# Nanobody variants against MlaB

The target is the lipid asymmetry maintenance protein MlaB from Enterobacteriaceae: MSASLRWARQGETLNLEGVLEEQTLRPLWDARAEVSRDLRYIALQGLERVDTAGLALLVHLVALASSSGQSVTISGVSPSLQTLARLYNLPSGAFPTDGL

The starting binder is a 126-residue nanobody: QVQLQESGGGLVQPGSSLRLSCAASGFIFDLLVMHWVRQAPGKGPEWVSIINSDGDYTNYATSVKGRFSISRDNPSKTLYLQMNSLRPEDSAVYYCAREIRSSGSSGPLDLDSYYRGQGTQVTVSS

Computed backbone of the complex, before any changes:
């Protein structure tokens, strides 16, 4: 089966599952304004893979939610995603994890 | 489908400035790290500059640092290179480039790993 991205909002939490990469993320990108509305938490425990475009999309979601006054926390961050975030020299406000 | 179109090159005298533009389509420009690379006749490609997806991080080859400035305008899907204090050794075809896969490269420059346009010629001569 082709790699895919799936997501669901449950209250103020966005859950992501599968592959968050340039090839899979267009539907989430197109929905980003709606998905970021009243967003407080992004849960990444279900992500199998993420590339740099996927990281940039997560940063966009945080920025969109923050512009409406919401504080967002990202959880379930894999070691490989932490490495990508450090490689891109992201400030903690752009990629706000709960334990890092 | 990825399309990149460079423009703004020309023939100028040493010490002049030029601003290169690159129009992007066929991908989500806002999410991609972008580069400028250049290639002079009879030479291998040379990496010039990088900018991250939101424009907050930039870096430059030592040969151009302090003279060149990379920027982007995500709403218009356009990448820029401001080139000041141009020297004859800056003469080259300049390409805007993005990685074929958004993997975060740490290896040597490999143009086969990039999409790029047809380039724009910059010639600096007296």

The site on MlaB combines helical residues, including L25, W29, A53, A56, L57 and Y88, with loops bearing the acidic E21, E22 and D51. At the start, the binder's CDR1 loop lies mainly against the helices, while in CDR3, R98 forms a salt bridge with target E22 and S102 hydrogen-bonds to target E22 and T52. Numbering is sequential along each chain and follows no antibody scheme.

Every structure and outcome here comes from computer prediction, not from an assay. Each mutant is made from, and compared with, the best design so far, called the template.

1. What does S to G at position 102 of the binder do? Predicted affinity decreases. This CDR3 serine hydrogen-bonds to target E22, rests against D51 and uses its backbone to bond with T52. Glycine has no hydroxyl and makes a backbone more flexible, either of which could loosen that polar network.

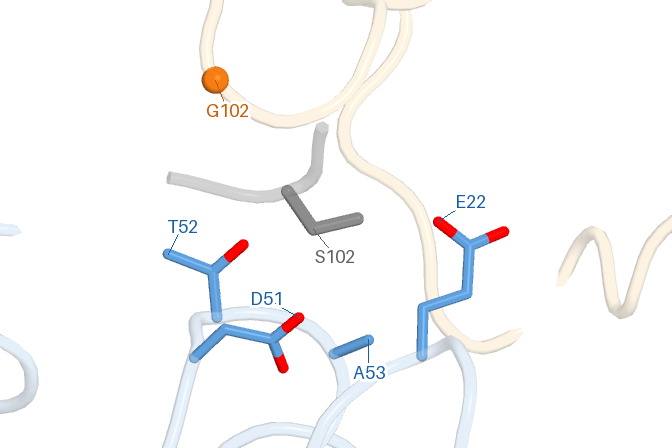
S to G at position 102, overlaid on the template's pose, with the old side chain gray, the new residue orange and target E22, D51, T52 and A53 blue. These views use one predicted model apiece and draw its polar contacts as dashes; a bond that most other predictions lack is treated as absent in the text.

2. How does F to A at position 27 fare? The modelled interaction gets much weaker. F27 in CDR1 only grazes target E22, so direct contact does not explain the loss. An aromatic ring here often supports the fold of CDR1, and removing it may disturb neighbours that do meet the target.

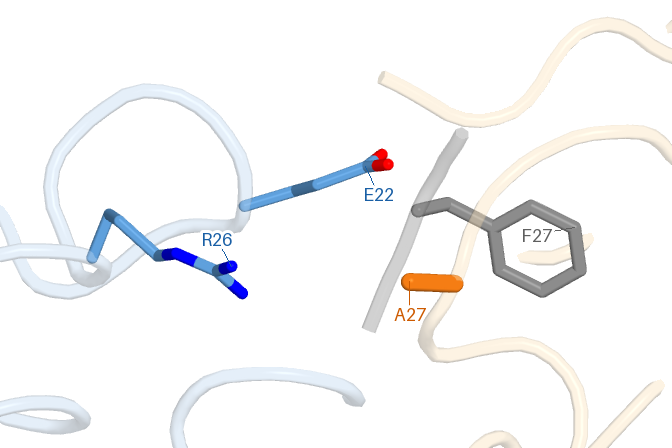
F to A at position 27, beside target E22 and R26.

3. What comes of combining D to L at position 30, L to F at 31, L to N at 32 and S to N at 103? Predicted affinity falls sharply. In the template's CDR1, D30 meets target W29, L31 sits in a hydrophobic patch and L32 lies against target E22. S103 in CDR3 merely brushes target T52 and L84. The mutant cannot be placed reliably, and the loss cannot be assigned to one swap.

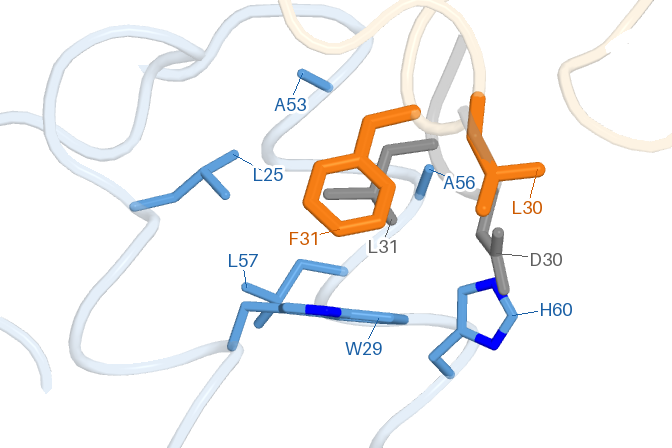
L to F at position 31 and D to L at 30, with target L25, W29, A53, A56, L57 and H60.

4. What about D to R at position 30 alone? It is expected to hurt badly. The binder's aspartate rests on target W29 without forming a salt bridge. Arginine is longer and oppositely charged, which may be awkward near target R32, though there is no dependable pose to confirm this.

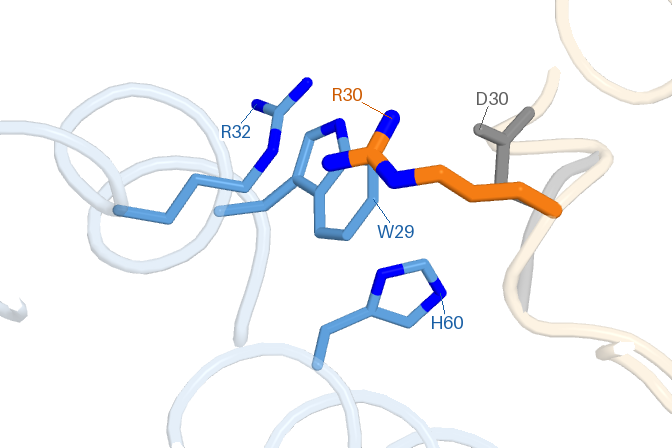
D to R at position 30, overlaid on the template's pose, near target W29, R32 and H60.

5. What follows from L to P at position 31? A large decrease in predicted affinity. The binder's leucine nestles among target L25, W29, A53, A56 and L57, a nonpolar surface well matched to its branched side chain. Proline reaches less far and constrains the backbone, so it probably leaves the patch unfilled and may bend CDR1.

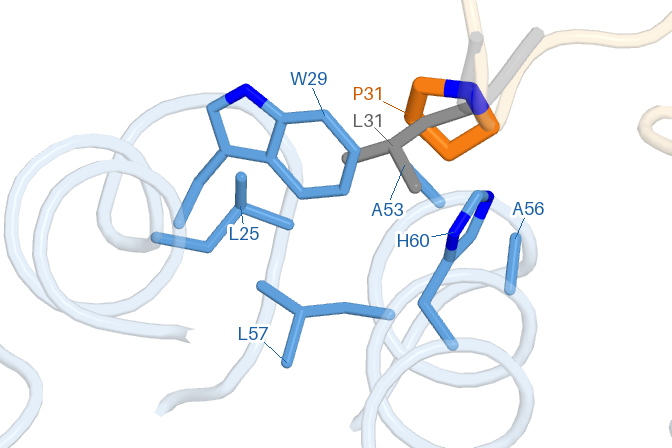
L to P at position 31, overlaid on the template's pose, among target L25, W29, A53, A56 and L57.

6. Does N to T at position 52 change anything? Yes, the modelled interaction becomes far weaker. This CDR2 asparagine has only a glancing contact with target Y88, too little to account for the result. Threonine branches close to the backbone and lacks the amide, so it might alter the shape of the loop.

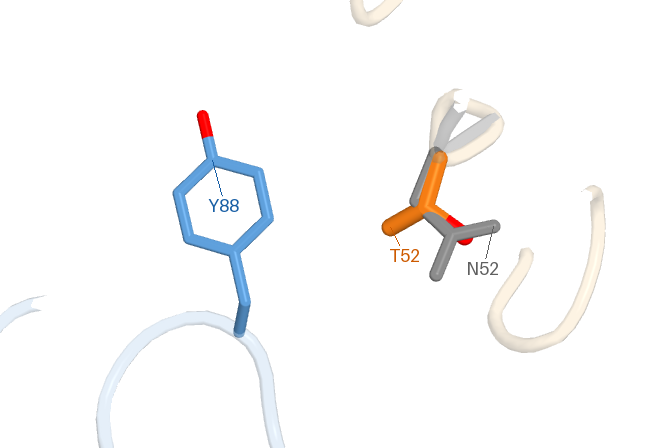
N to T at position 52, overlaid on the template's pose, next to target Y88.

7. And next door, S to G at position 53? This swap is expected to hurt. The binder's serine hardly reaches target A56, so there is little contact to lose. Extra flexibility in CDR2 is one possible cause.

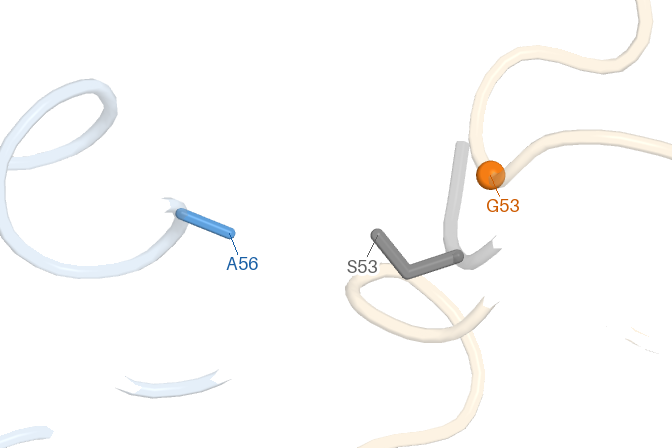
S to G at position 53, beside target A56.

8. How does S to W at position 102 compare with the template? Predicted affinity is much lower. Tryptophan removes the hydroxyl beside target E22, and its rigid rings may keep the binder's backbone from pairing with target T52. Both glycine and tryptophan lose here, suggesting that this acidic stretch prefers a polar partner, but neither mutant yields a trustworthy pose.

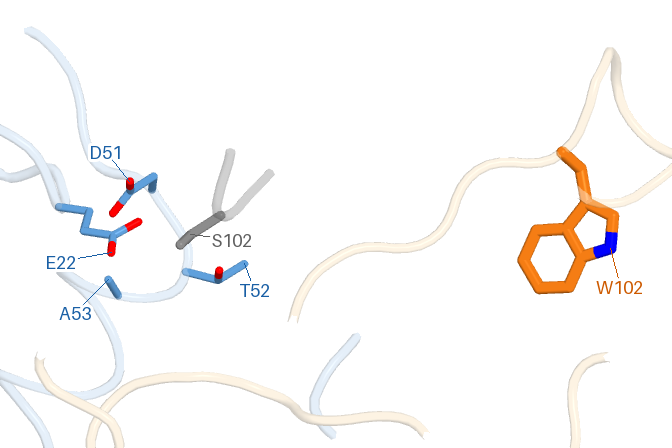
S to W at position 102, overlaid on the template's pose, with target E22, D51, T52 and A53.

9. What happens with I to G at position 28, D to G at 30, L to P at 31 and S to G at 102? The modelled interaction weakens greatly. The mutant gives up the CDR1 side chains that cover target R26, W29 and the hydrophobic patch, along with the serine bonded to target E22. The swaps at 31 and 102 each hurt alone, but their shares here are unknown.

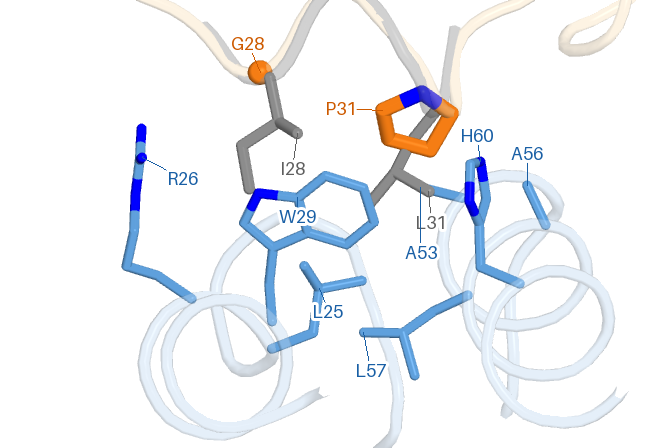
L to P at position 31 and I to G at 28, overlaid on the template's pose, around target L25, R26, W29, A56 and L57.

10. What is the effect of I to T at position 28? Predicted affinity decreases steeply, so the starting design is still the template. The binder's isoleucine lies against target R26 and W29. Threonine is similarly branched but smaller and more polar, and it likely covers the tryptophan ring less well.

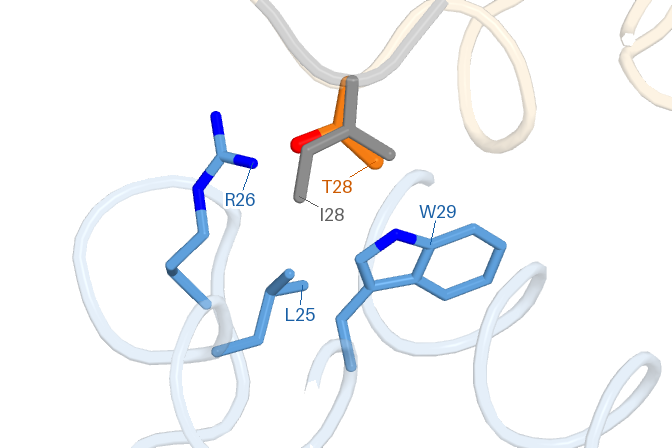
I to T at position 28, overlaid on the template's pose, facing target L25, R26 and W29.

11. What does L to I at position 32 do? Predicted affinity increases, and this mutant becomes the template. Both side chains lean on target E22, so the contacts offer no clear explanation. Moving the branch closer to the backbone may subtly improve how CDR1 sits.

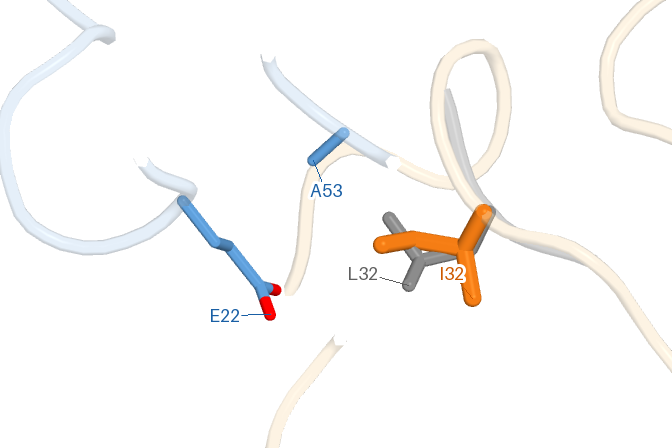
L to I at position 32, beside target E22 and A53.

12. How does S to Y at position 105 fare? Predicted affinity stays about level, and the swap is not kept. The CDR3 serine has no lasting contact with the target, whereas tyrosine reaches target L87 as the binder shifts its pose. An added contact need not bring a net gain.

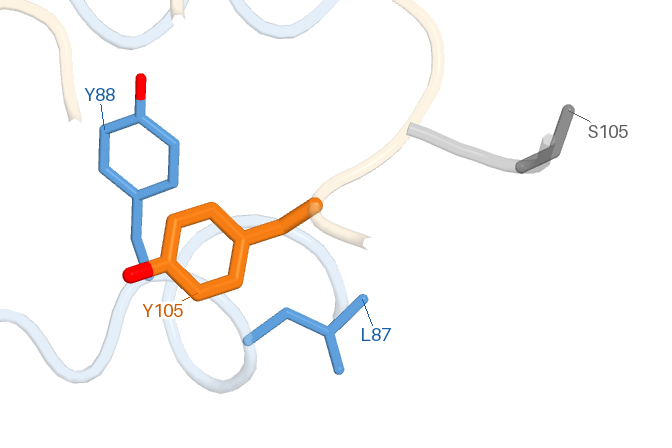
S to Y at position 105, with the old binder overlaid on the new pose, near target L87 and Y88.

13. What if S to Y at position 105 comes with D to G at 56, S to R at 102 and S to D at 113? The modelled interaction gets stronger, and all four swaps enter the template. Position 102 trades its contacts with target E22, D51 and T52 for a salt bridge to E21, while the other three make no steady target contact before or after. The pose shifts, bringing binder L31 against target H60 and letting binder E99 touch and hydrogen-bond to target Y88. A positive charge plausibly suits the acidic loop, but no mutant isolates the arginine's part.

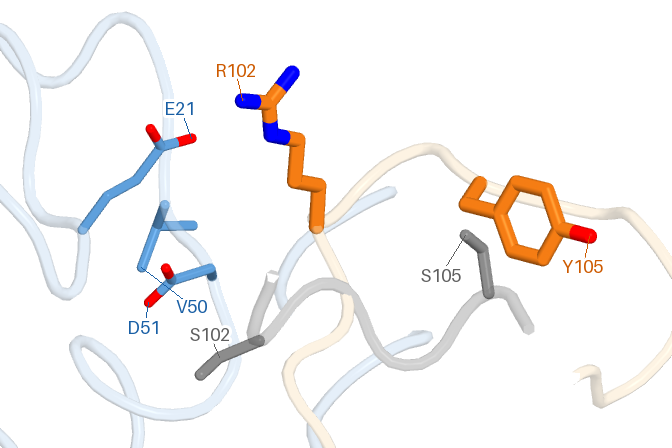
S to R at position 102 and S to Y at 105, with the old binder overlaid on the new pose, and target E21, V50 and D51.

14. What results from I to E at position 28, V to M at 33, I to Q at 100 and R to S at 101? Together they are expected to hurt severely. All four replace interface residues: I28 meets target R26 and W29, V33 meets target Y88, and I100 meets target E22 and D51. Binder R101 lies along target L84 and L87 while its backbone bonds to target T52. Lost nonpolar packing is a reasonable guess, though the mutant has no reliable pose and the swaps cannot be separated.

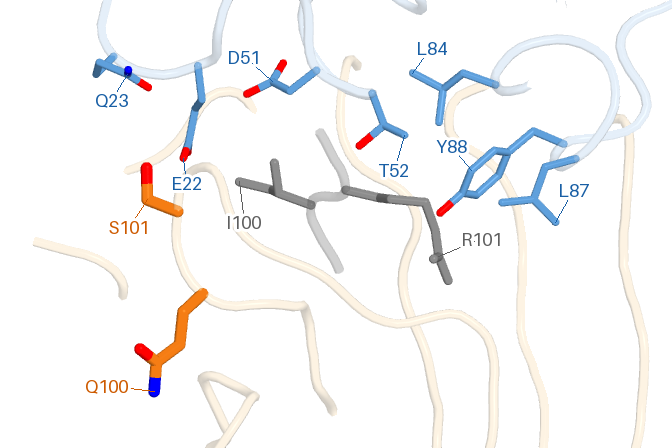
R to S at position 101 and I to Q at 100, overlaid on the template's pose, with target E22, D51, T52, L84 and L87.

15. What about Y to R at position 57? Predicted affinity drops a long way. The CDR2 tyrosine touches and hydrogen-bonds to target N89. Arginine still touches that residue and bonds to its backbone, but the pose moves: binder E99 loses its packing against target Y88, and binder I100 leaves target E22 and D51. The cost seems to arise in CDR3, away from the swap itself.

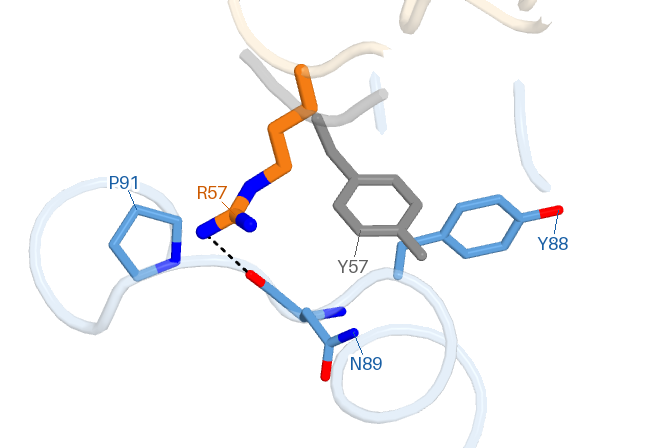
Y to R at position 57, with target Y88, N89 and P91.

16. How does L to F at position 31 do on its own? The modelled interaction is much weaker. In this template, the leucine contacts target L25, W29, A53, A56, L57 and H60. Phenylalanine is also hydrophobic, but larger and flat. Taken with the proline result, this suggests that the patch selects for shape as well as nonpolar character.

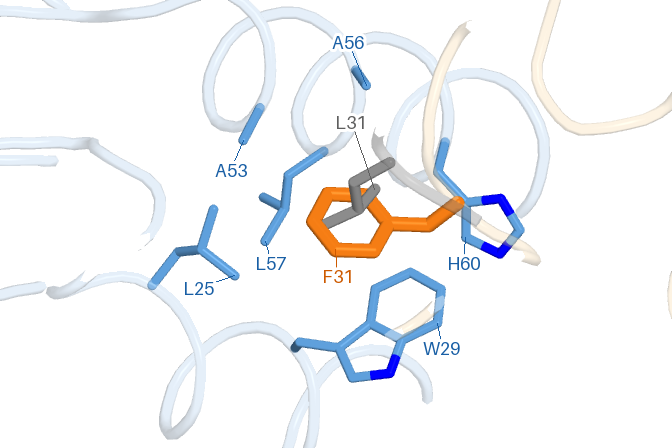
L to F at position 31, among target L25, W29, A53, A56, L57 and H60.

17. What follows from S to W at position 53? The swap is expected to help, and it joins the template. Where serine only skims target A56, tryptophan spreads across L55, A56, Y88 and L90. Covering this hydrophobic surface probably outweighs the contact that binder L31 loses with target H60. The order of glycine, serine and tryptophan fits a position that rewards more bulk.

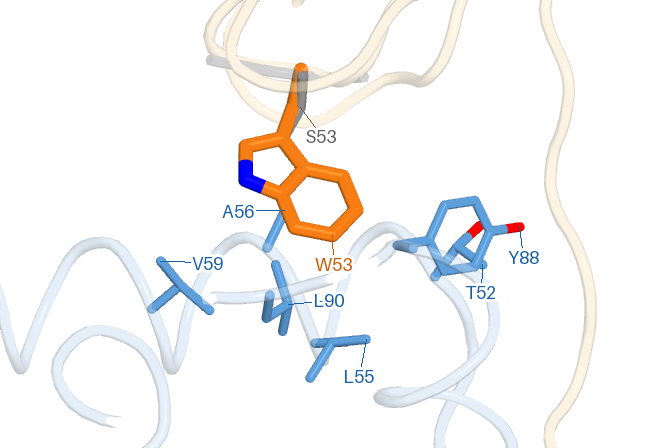
S to W at position 53, with target T52, L55, A56, V59, Y88 and L90.

18. What happens with F to D at position 27, W to L at 53, I to H at 100 and R to H at 102? Predicted affinity decreases greatly. The mutant replaces a ring that lightly touches target E22 and R26, shrinks the side chain over target L55 and Y88, alters the packing against target E22 and D51, and removes the arginine paired with target E21. Any of these could contribute, and its own contacts are too uncertain to tell.

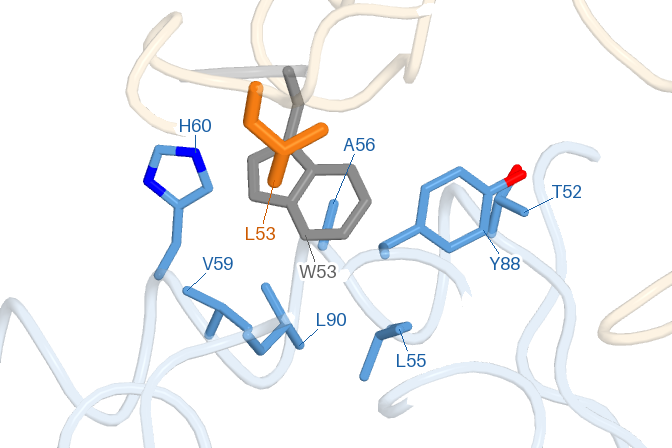
W to L at position 53, facing target L55, A56, V59, Y88 and L90.

19. What comes of I to T at position 28, I to T at 100, R to S at 102 and S to A at 103? The modelled interaction gets weaker, and the template stands. Binder T28 keeps target W29 but loses R26, and S102 has only faint contacts in place of the salt bridge to target E21. Binder A103 retains its packing and its backbone pairing with target V50, but lacks serine's additional hydrogen bond to that backbone. Binder T100 gains a hydrogen bond to target E22, apparently too little to offset the losses.

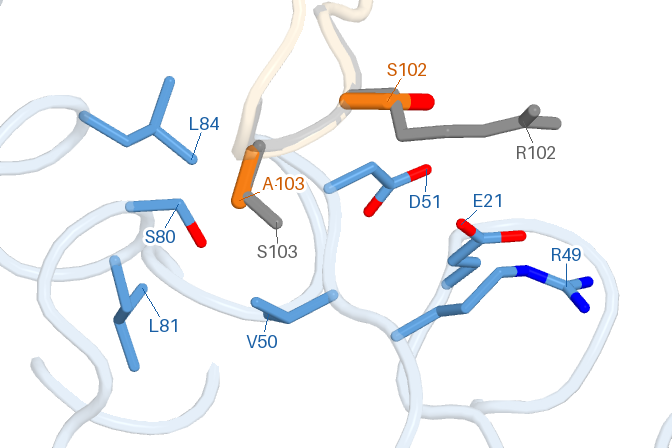
S to A at position 103 and R to S at 102, with target E21, R49, V50, D51, S80 and L84.

The best design overall is mutant 17, with a predicted affinity far above that of the start. It carries L to I at position 32, S to W at 53, D to G at 56, S to R at 102, S to Y at 105 and S to D at 113, and its interface is modelled with confidence.

Its sequence is: QVQLQESGGGLVQPGSSLRLSCAASGFIFDLIVMHWVRQAPGKGPEWVSIINWDGGYTNYATSVKGRFSISRDNPSKTLYLQMNSLRPEDSAVYYCAREIRRSGYSGPLDLDDYYRGQGTQVTVSS

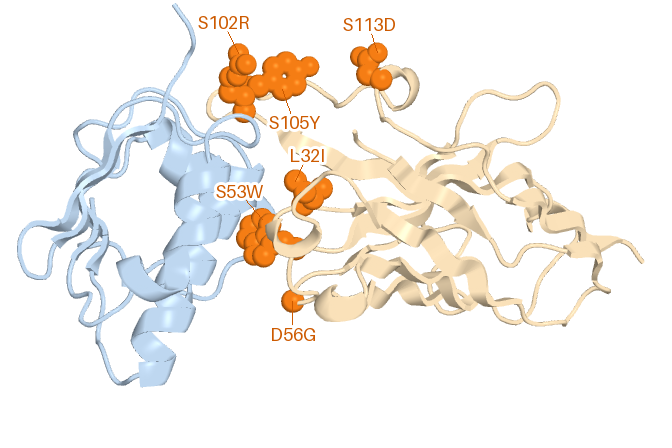
The whole final complex, with the target pale blue, the binder pale orange and the side chains that differ from the start as orange spheres.

What does MlaB want from a binder? On its helices, the predictions favor well-fitted hydrophobic side chains: isoleucine at binder position 28 against target R26 and W29, leucine at 31 in the patch around target W29 and A56, and tryptophan at 53 over target L55, A56, Y88 and L90. Binder V33, N52 and E99 gather around target Y88, the latter two with hydrogen bonds, while binder Y57 meets target N89. In CDR1, the predictions also favor keeping F27 and D30 and having isoleucine at 32, for reasons the contacts leave unclear.

Along the target's acidic loops, the favored design offers positive charges and backbone hydrogen bonds from CDR3. Binder R98 and R102 pair with target E22 and E21, binder I100 rests against target E22 and D51, and binder R101 and S103 bond to the backbone of target T52 and V50. Support for these residues comes from modelled contacts and combined swaps, so their individual worth is less certain.

The predictions disfavor proline or phenylalanine at binder position 31, threonine at 28 or 52, arginine at 30 or 57, alanine at 27, glycine at 53 or 102, and tryptophan at 102. They also argue against treating a residue as free to change just because it has little contact with the target.